# Side-chain replacements in a minibinder against phosphoglycolate phosphatase

A histidine set between two prolines marks the site on Pseudomonadota phosphoglycolate phosphatase that this 68-residue minibinder faces. All structures and binding effects described here are computed predictions, and none is an experimental measurement.

Target sequence: MPYRAVLFDLDGTLIDTATDMLLTLRQLADEHQQPHNINIADYRGFITHGSAALIESIFGQPPKVERDRLQQRYLKLYQQNLNQNTHLFEGVGDLLNHLNAAAIPWGIVTNKPGWLAKPIVAHLPELSASQVLICADEVGHSKPHPEPIHQALKVVQVKAQDTLYLGDAESDVLAAHAAGTKSAVALWGYLHDHDQPEHWRAHHSFNNPHELLALFQAK

Starting binder sequence: MNIDDLTREERRRELAEMLREALDNGERDFSIAEWRLMVAVHEPGSPVFNAFVAGDTDALRAWVEANS

Here is the predicted structure of the unmutated complex.
Amino acid sequence: MPYRAVLFDLDGTLIDTATDMLLTLRQLADEHQQPHNINIADYRGFITHGSAALIESIFGQPPKVERDRLQQRYLKLYQQNLNQNTHLFEGVGDLLNHLNAAAIPWGIVTNKPGWLAKPIVAHLPELSASQVLICADEVGHSKPHPEPIHQALKVVQVKAQDTLYLGDAESDVLAAHAAGTKSAVALWGYLHDHDQPEHWRAHHSFNNPHELLALFQAK
Amino acid sequence: MNIDDLTREERRRELAEMLREALDNGERDFSIAEWRLMVAVHEPGSPVFNAFVAGDTDALRAWVEANS
Repeated sequence: MPYRAVLFDLDGTLIDTATDMLLTLRQLADEHQQPHNINIADYRGFITHGSAALIESIFGQPPKVERDRLQQRYLKLYQQNLNQNTHLFEGVGDLLNHLNAAAIPWGIVTNKPGWLAKPIVAHLPELSASQVLICADEVGHSKPHPEPIHQALKVVQVKAQDTLYLGDAESDVLAAHAAGTKSAVALWGYLHDHDQPEHWRAHHSFNNPHELLALFQAK
Repeated sequence: MNIDDLTREERRRELAEMLREALDNGERDFSIAEWRLMVAVHEPGSPVFNAFVAGDTDALRAWVEANS
């Protein structure tokens, strides 16, 4: 059954931000003379859980004041490194081209703050047809709370039950269910080794964007 | 904790215990674990689910007391 709208998480779903975010983490660690052995293969799984998780992976759990300072510094460094290596995942361009050609509205819902997300989206012309971009600083509650999805549904003007929400984290699936959308897991995203997406009770799981595209092309 | 191994009554009791602790600690943003149990036990639109989404601590505490 085709959906009448699609909502997407950004990082780990539409775009691969891992290189820029992990290079930024290395820079932060070096500034603080914190020993590290950061590499993309071992650290990709922390990206879904945001800068706080990345910082914890290197700095442990320092007092809250120091954690907040590290996070603010990380975000400033990341802003300086923005869009150096960030790109669409393979197959995302084909998927979005099809949605655009079929006049199926789609949008983006991210826990990333707008001052970071908006320049990223503006830099990638393949994302220009997004009908909505909901950022963390534009909502009172972030995913897994359903509020960001409700705000996106209001803009695309499609019923929740006719909308698919795709993301790479359990918080995406929980937010979708709480909002009343259908849910899908982007298995190509930033899953940690101990994530068990088969237990998230999503309606779909896709190994790559072409599997989702095939859903819209099925006859 | 694997909630698939719990009965419905065990899930309800576990949810009530987690909500009591969260409310006693003054938490307003619930954890992934609490969201997981809430979605597993209740439907979106039910009174307790709506109270959870709204952060209605009085309604949640009343539910916890009734289910303890």

That histidine is target H145, flanked by P144 and P146. The site also includes the helical residues E170, S171, L174, H177 and A178, and the loop residues H199 and R201. The binder meets it with its second helix, parts of two other helices and two loops. Each mutant is made from and compared with the parent, meaning the best design so far. All replacements are in the binder.

Mutant 1. I3->V alters a loop residue that has no steady contact with the target. The predicted effect is positive, and this mutant becomes the parent. V3 only grazes target R201, so the contacts offer little explanation, although a shorter side chain may sit more easily beside the arginine.

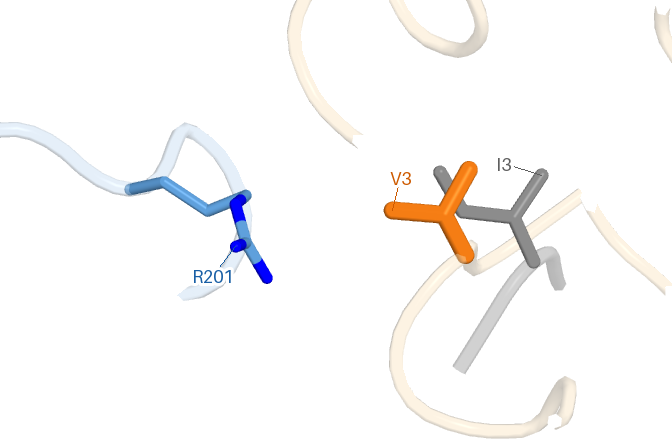
I3->V near target R201, with the old side chain in gray, the new one in orange and the target residue in blue. Throughout, dashed lines are the polar contacts of just the one model drawn; only those that persist from model to model count as bonds in the text.

Mutant 2. D4->T replaces the loop aspartate that forms a salt bridge with target R201. Predicted affinity is lower, and the parent is kept. T4 makes no lasting contact, probably because a neutral hydroxyl cannot attract the arginine as a carboxylate does.

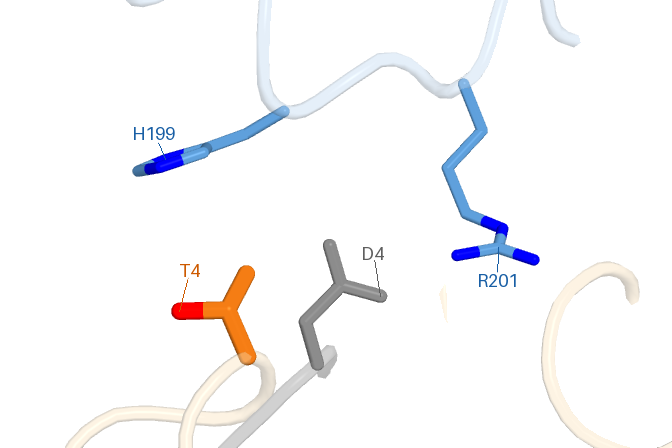
D4->T with target H199 and R201.

Mutant 3. N2->E and P44->L change two loops: N2 hydrogen-bonds to and rests against target H199, while P44 lies on target A178. The mutant is predicted to bind far worse. Each new side chain only brushes its partner, and binder R11 is no longer near target R201. The lost hydrogen bond, the loss of proline's rigidity, or both could be responsible.

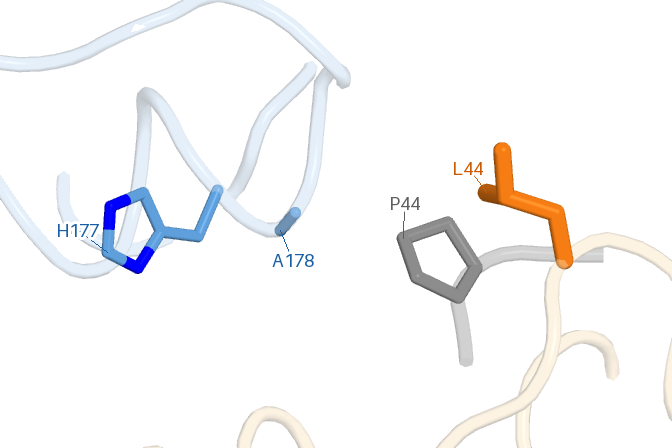
P44->L with target H177 and A178.

Mutant 4. R36->H and V39->S both lie in helix 2, where R36 forms a salt bridge with target E170 and V39 sits against target L174 and H177. Predicted affinity is essentially unchanged, so the parent stays. H36 hydrogen-bonds to E170, S39 scarcely reaches L174, and binder W35 gains contact with L174. These new interactions may offset the lost ones.

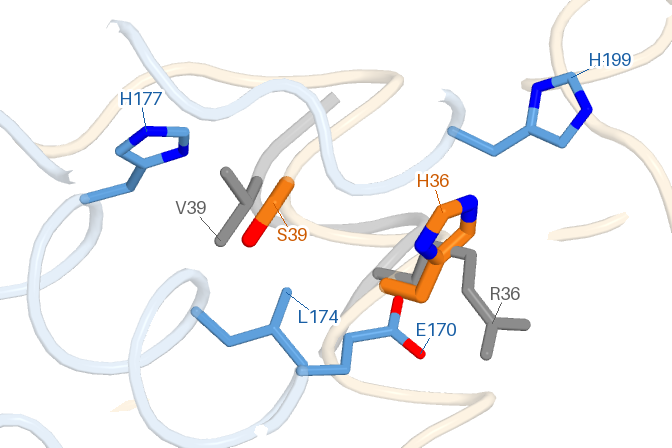
R36->H and V39->S with target E170, L174, H177 and H199.

Mutant 5. D4->T, at the salt bridge to target R201, is paired with F49->L, at a helix 3 ring that covers target A178. The pair is predicted to destabilize the complex greatly. T4 lies against R201 without a charge pair, L49 hardly meets A178, and binder V39 loses its packing against target L174. Since D4->T alone costs less, the missing ring probably adds to the penalty.

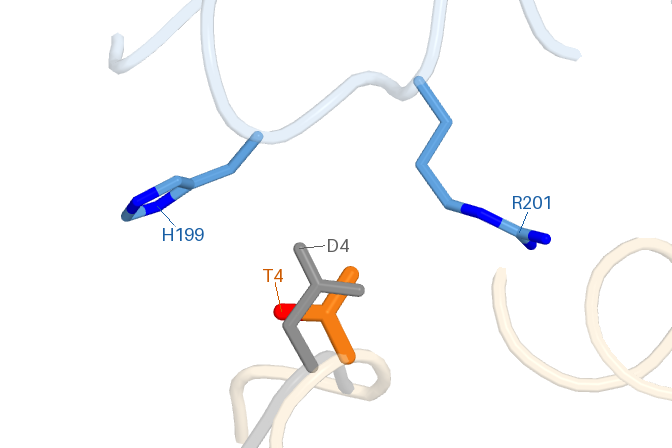
D4->T, one of the two replacements, beside target H199 and R201.

Mutant 6. A22->R changes a helix 1 residue with no steady target contact, and I32->T changes a helix 2 residue nestled against target P144, S171 and L174. The predicted effect is strongly negative. R22 remains out of contact, while T32 only skims target E170 and L174. Lost hydrophobic packing at position 32 is the likelier cause, though the two replacements are not separated.

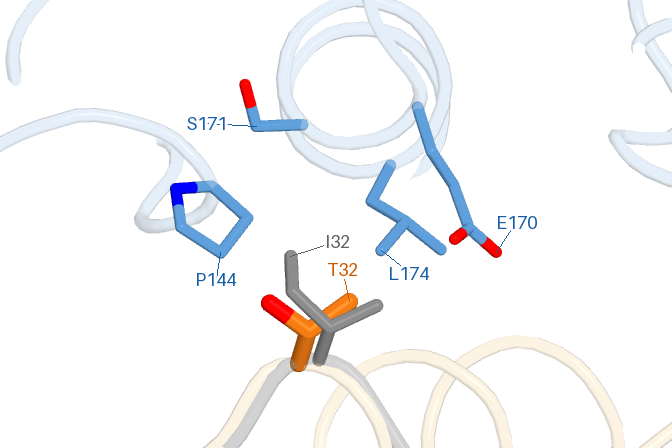
I32->T with target P144, E170, S171 and L174.

Mutant 7. W35->Q and V39->W shift a tryptophan one turn along helix 2. In the parent, W35 spans target P144, H145 and P146, and V39 meets target L174 and H177. Predicted affinity is far lower. The mutant cannot be placed reliably on the target, so its contacts are unknown. Proline rings often stack well against aromatic faces, and losing that pairing, or crowding position 39, could explain the result.

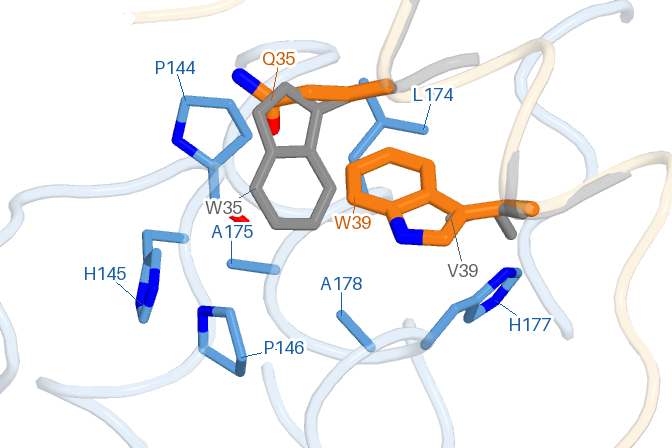
W35->Q and V39->W laid onto the parent's pose, with target residues including P144, H145, P146, L174 and H177.

Mutant 8. V3->I restores the starting residue where valine grazes target R201, and P44->I replaces the proline on target A178. This mutant is predicted to bind worse. I3 has no steady contact, while I44 still rests on A178. Undoing the gain of mutant 1 may be enough to account for the drop, which leaves the effect of I44 uncertain.

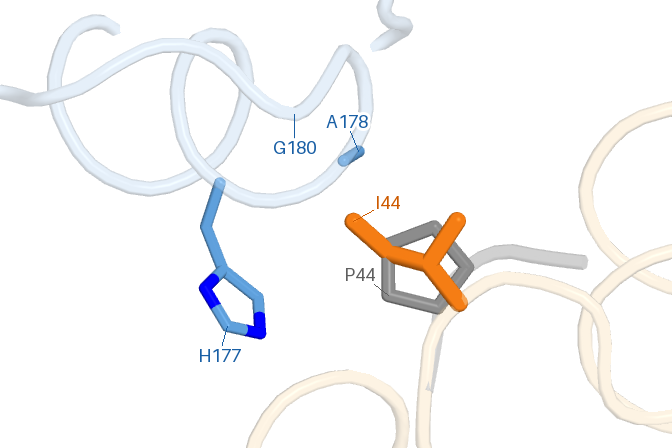
P44->I with target H177, A178 and G180.

Mutant 9. I32->P and E43->P introduce two prolines. I32 contacts target P144, S171 and L174, whereas the loop residue E43 has no steady partner. A large destabilization of the complex is predicted, and no dependable binding arrangement emerges. Proline lacks the backbone hydrogen-bond donor and the reach of isoleucine, so it may disturb helix 2 or its packing. A stiffer loop at position 43 could also contribute.

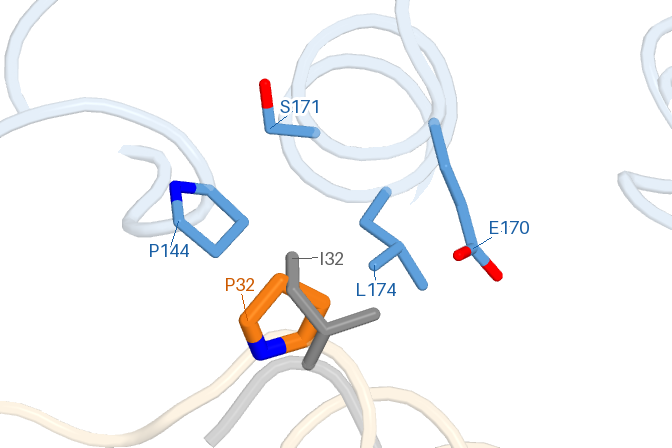
I32->P with target P144, E170, S171 and L174.

Mutant 10. V39->L and A40->S change neighbors in helix 2. V39 touches target L174 and H177, and A40 makes no consistent contact. The mutant is predicted to bind better, and both replacements pass into the parent. L39 keeps the valine's partners and adds target A178, while S40 lightly touches target R201. Leucine's longer reach plausibly fills this patch more fully, although serine may share the credit.

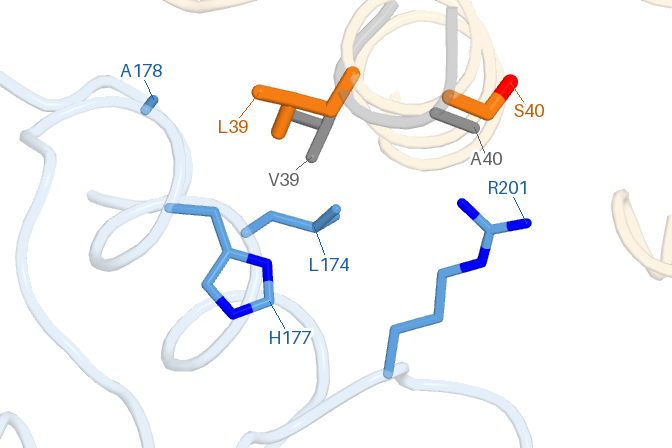
V39->L and A40->S with target L174, H177, A178 and R201.

Mutant 11. I32->H and L39->W put rings at two aliphatic positions. In the new parent, I32 contacts target P144, E170, S171 and L174, and L39 contacts target L174, H177 and A178. The predicted effect is sharply negative. The binder's placement is too uncertain for contacts to be assigned. Either rigid ring may fit poorly around L174, which both positions touch in the parent.

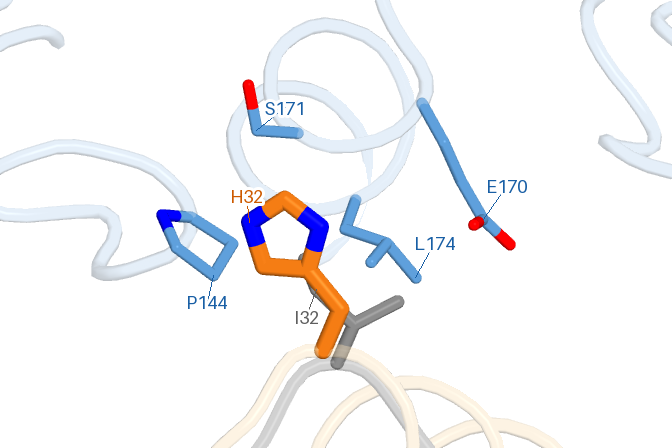
I32->H with target P144, E170, S171 and L174.

Mutant 12. R11->Q and W35->Q replace a helix 1 arginine close to the like-charged target R201 and the tryptophan on target P144, H145, P146 and A178. Predicted affinity is much lower, and the complex has no trustworthy geometry. Mutant 7 shares both W35->Q and this outcome, which suggests that the indole ring matters, but neither mutant tests it alone.

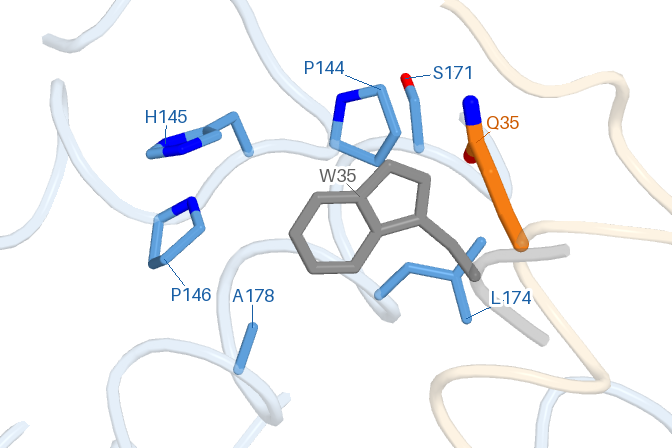
W35->Q laid onto the parent's pose, with target P144, H145, P146, S171, L174 and A178.

Mutant 13. R12->E in helix 1 and R28->T in a loop remove two arginines, neither in steady contact with the target. Together they are predicted to stabilize the complex, and both are carried forward. E12 and T28 also stay off the target, so the contacts do not explain the gain. A shift in the binder's overall charge is one possibility.

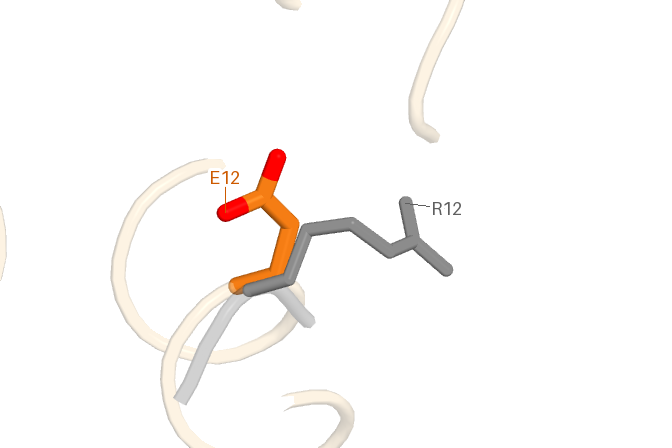
R12->E, with no target residue close enough to be drawn.

Mutant 14. F49->W enlarges the aromatic side chain lying on target A178. The resulting design is predicted to bind much worse. W49 still covers A178, but binder V53 loses its packing against target P146. The larger ring may displace helix 3. Taken with mutant 5, this suggests that phenylalanine is close to the preferred size and shape.

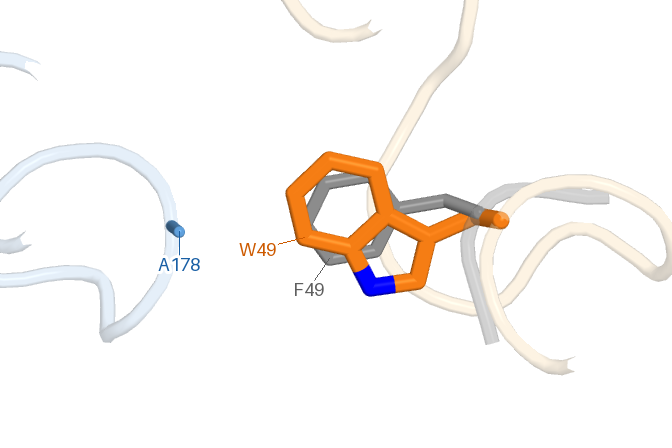
F49->W with target A178.

Mutant 15. L39->A shortens the side chain that spans target L174, H177 and A178. The predicted effect is negative. A39 makes only glancing contact with L174 and H177, binder P44 settles against H177, and binder I32 loses target P144. A methyl group probably leaves unfilled some of the space that leucine occupies.

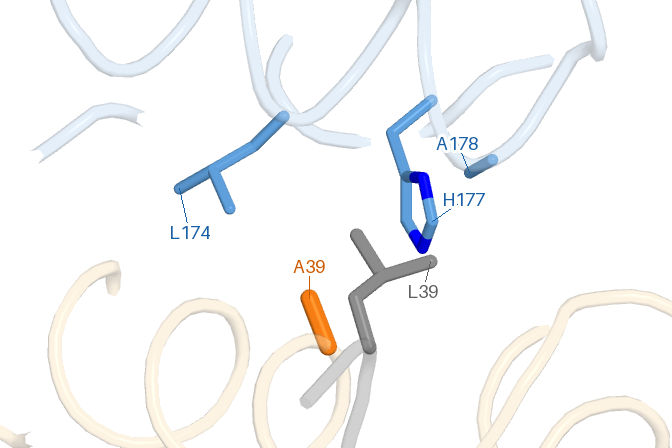
L39->A with target L174, H177 and A178.

Mutant 16. L39->F and V53->L enlarge two hydrophobic residues. L39 sits on target L174, H177 and A178, while V53 in helix 3 lies against target H145 and P146 and makes a backbone hydrogen bond to H145. Predicted affinity is far lower. F39 keeps the same partners, and L53 keeps the hydrogen bond but packs only against P146. Elsewhere, binder N2 loses target H199 and binder R11 leaves target R201, so added bulk at either position may shift the whole binder.

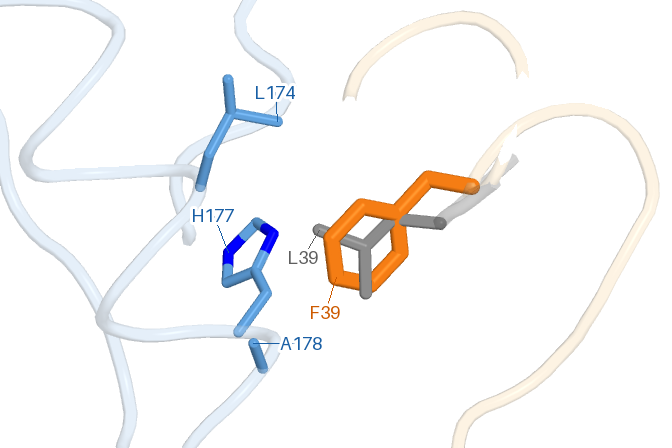
L39->F with target L174, H177 and A178.

Mutant 17. L39->K places a charge where leucine contacts target L174, H177 and A178. The replacement is predicted to destabilize the complex severely. K39 retains L174 and H177 and hydrogen-bonds to the backbone of target W200, but gives up A178. Binder W35 gains L174, binder P44 and F49 gain H177, and binder R11 moves away from target R201. The cost of partly burying a charge may outweigh the added contacts.

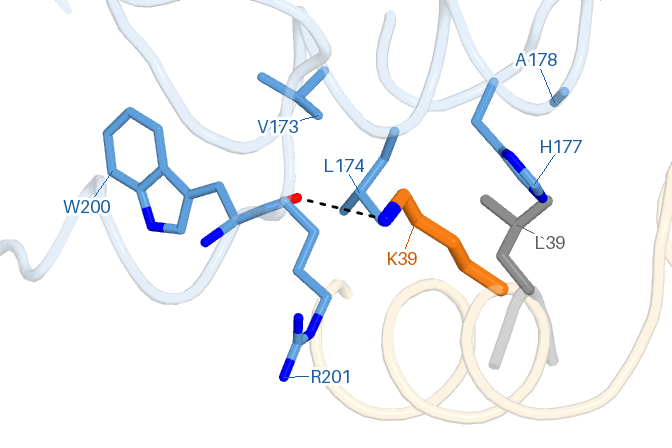
L39->K with target V173, L174, H177, A178, W200 and R201.

Mutant 18. R11->E reverses the charge of the binder arginine that lies close to target R201. Although this removes an apparent repulsion, the mutant is predicted to bind far worse. E11 finds no steady partner, binder D4 loses its salt bridge to R201, and binder N2 loses both its hydrogen bond and its packing with target H199. R11 may help position the binder's N-terminal loop, whose aspartates a glutamate could repel.

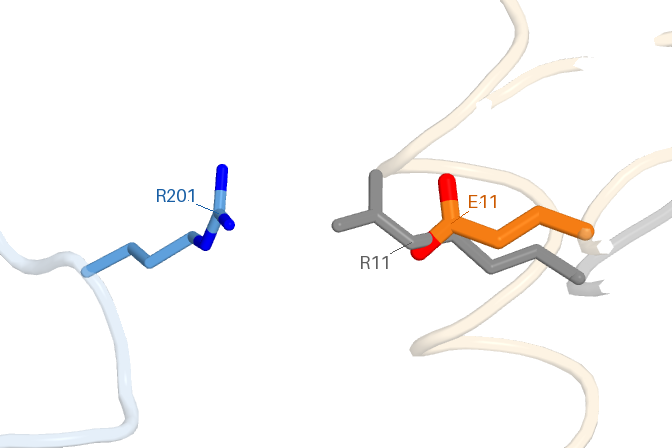
R11->E with target R201.

The best design overall is mutant 13, which carries I3->V, R12->E, R28->T, V39->L and A40->S. It is predicted to bind far better than the starting binder, and its interface is modelled with confidence.

Final binder sequence: MNVDDLTREERERELAEMLREALDNGETDFSIAEWRLMLSVHEPGSPVFNAFVAGDTDALRAWVEANS

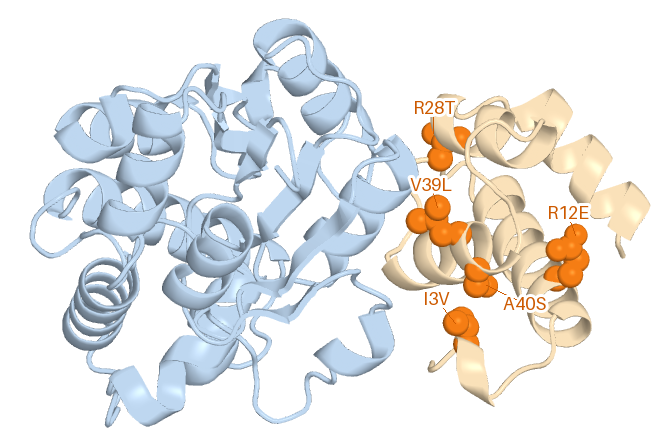
The whole final complex, with the target in pale blue, the binder in pale orange and the side chains that differ from the start as orange spheres.

For this target, the predictions favor a closely fitted hydrophobic face on helix 2. It has isoleucine at position 32 against target P144, E170, S171 and L174, tryptophan at 35 across target P144, H145 and P146, and leucine at 39 on target L174, H177 and A178. The evidence for positions 32 and 35 comes only from paired replacements. Binder P44 and F49 add cover over A178, and binder V53 contacts H145 and P146.

Around this face, the predictions favor an aspartate at position 4 for target R201 and, less certainly, an asparagine at 2 for target H199. They prefer arginine to glutamate at 11 despite the nearby like charge. Target E170 appears to accept either a salt bridge or a hydrogen bond from position 36. Valine at 3 and the E12 and T28 pair are also favored, with little or no direct contact.

The replacements to avoid, as modelled, are lysine or alanine at 39, tryptophan at 49 and any that detach the N-terminal loop from the target. Aromatic rings at 39, polar residues at 32 or 35, and proline at 32 are probably unfavorable as well.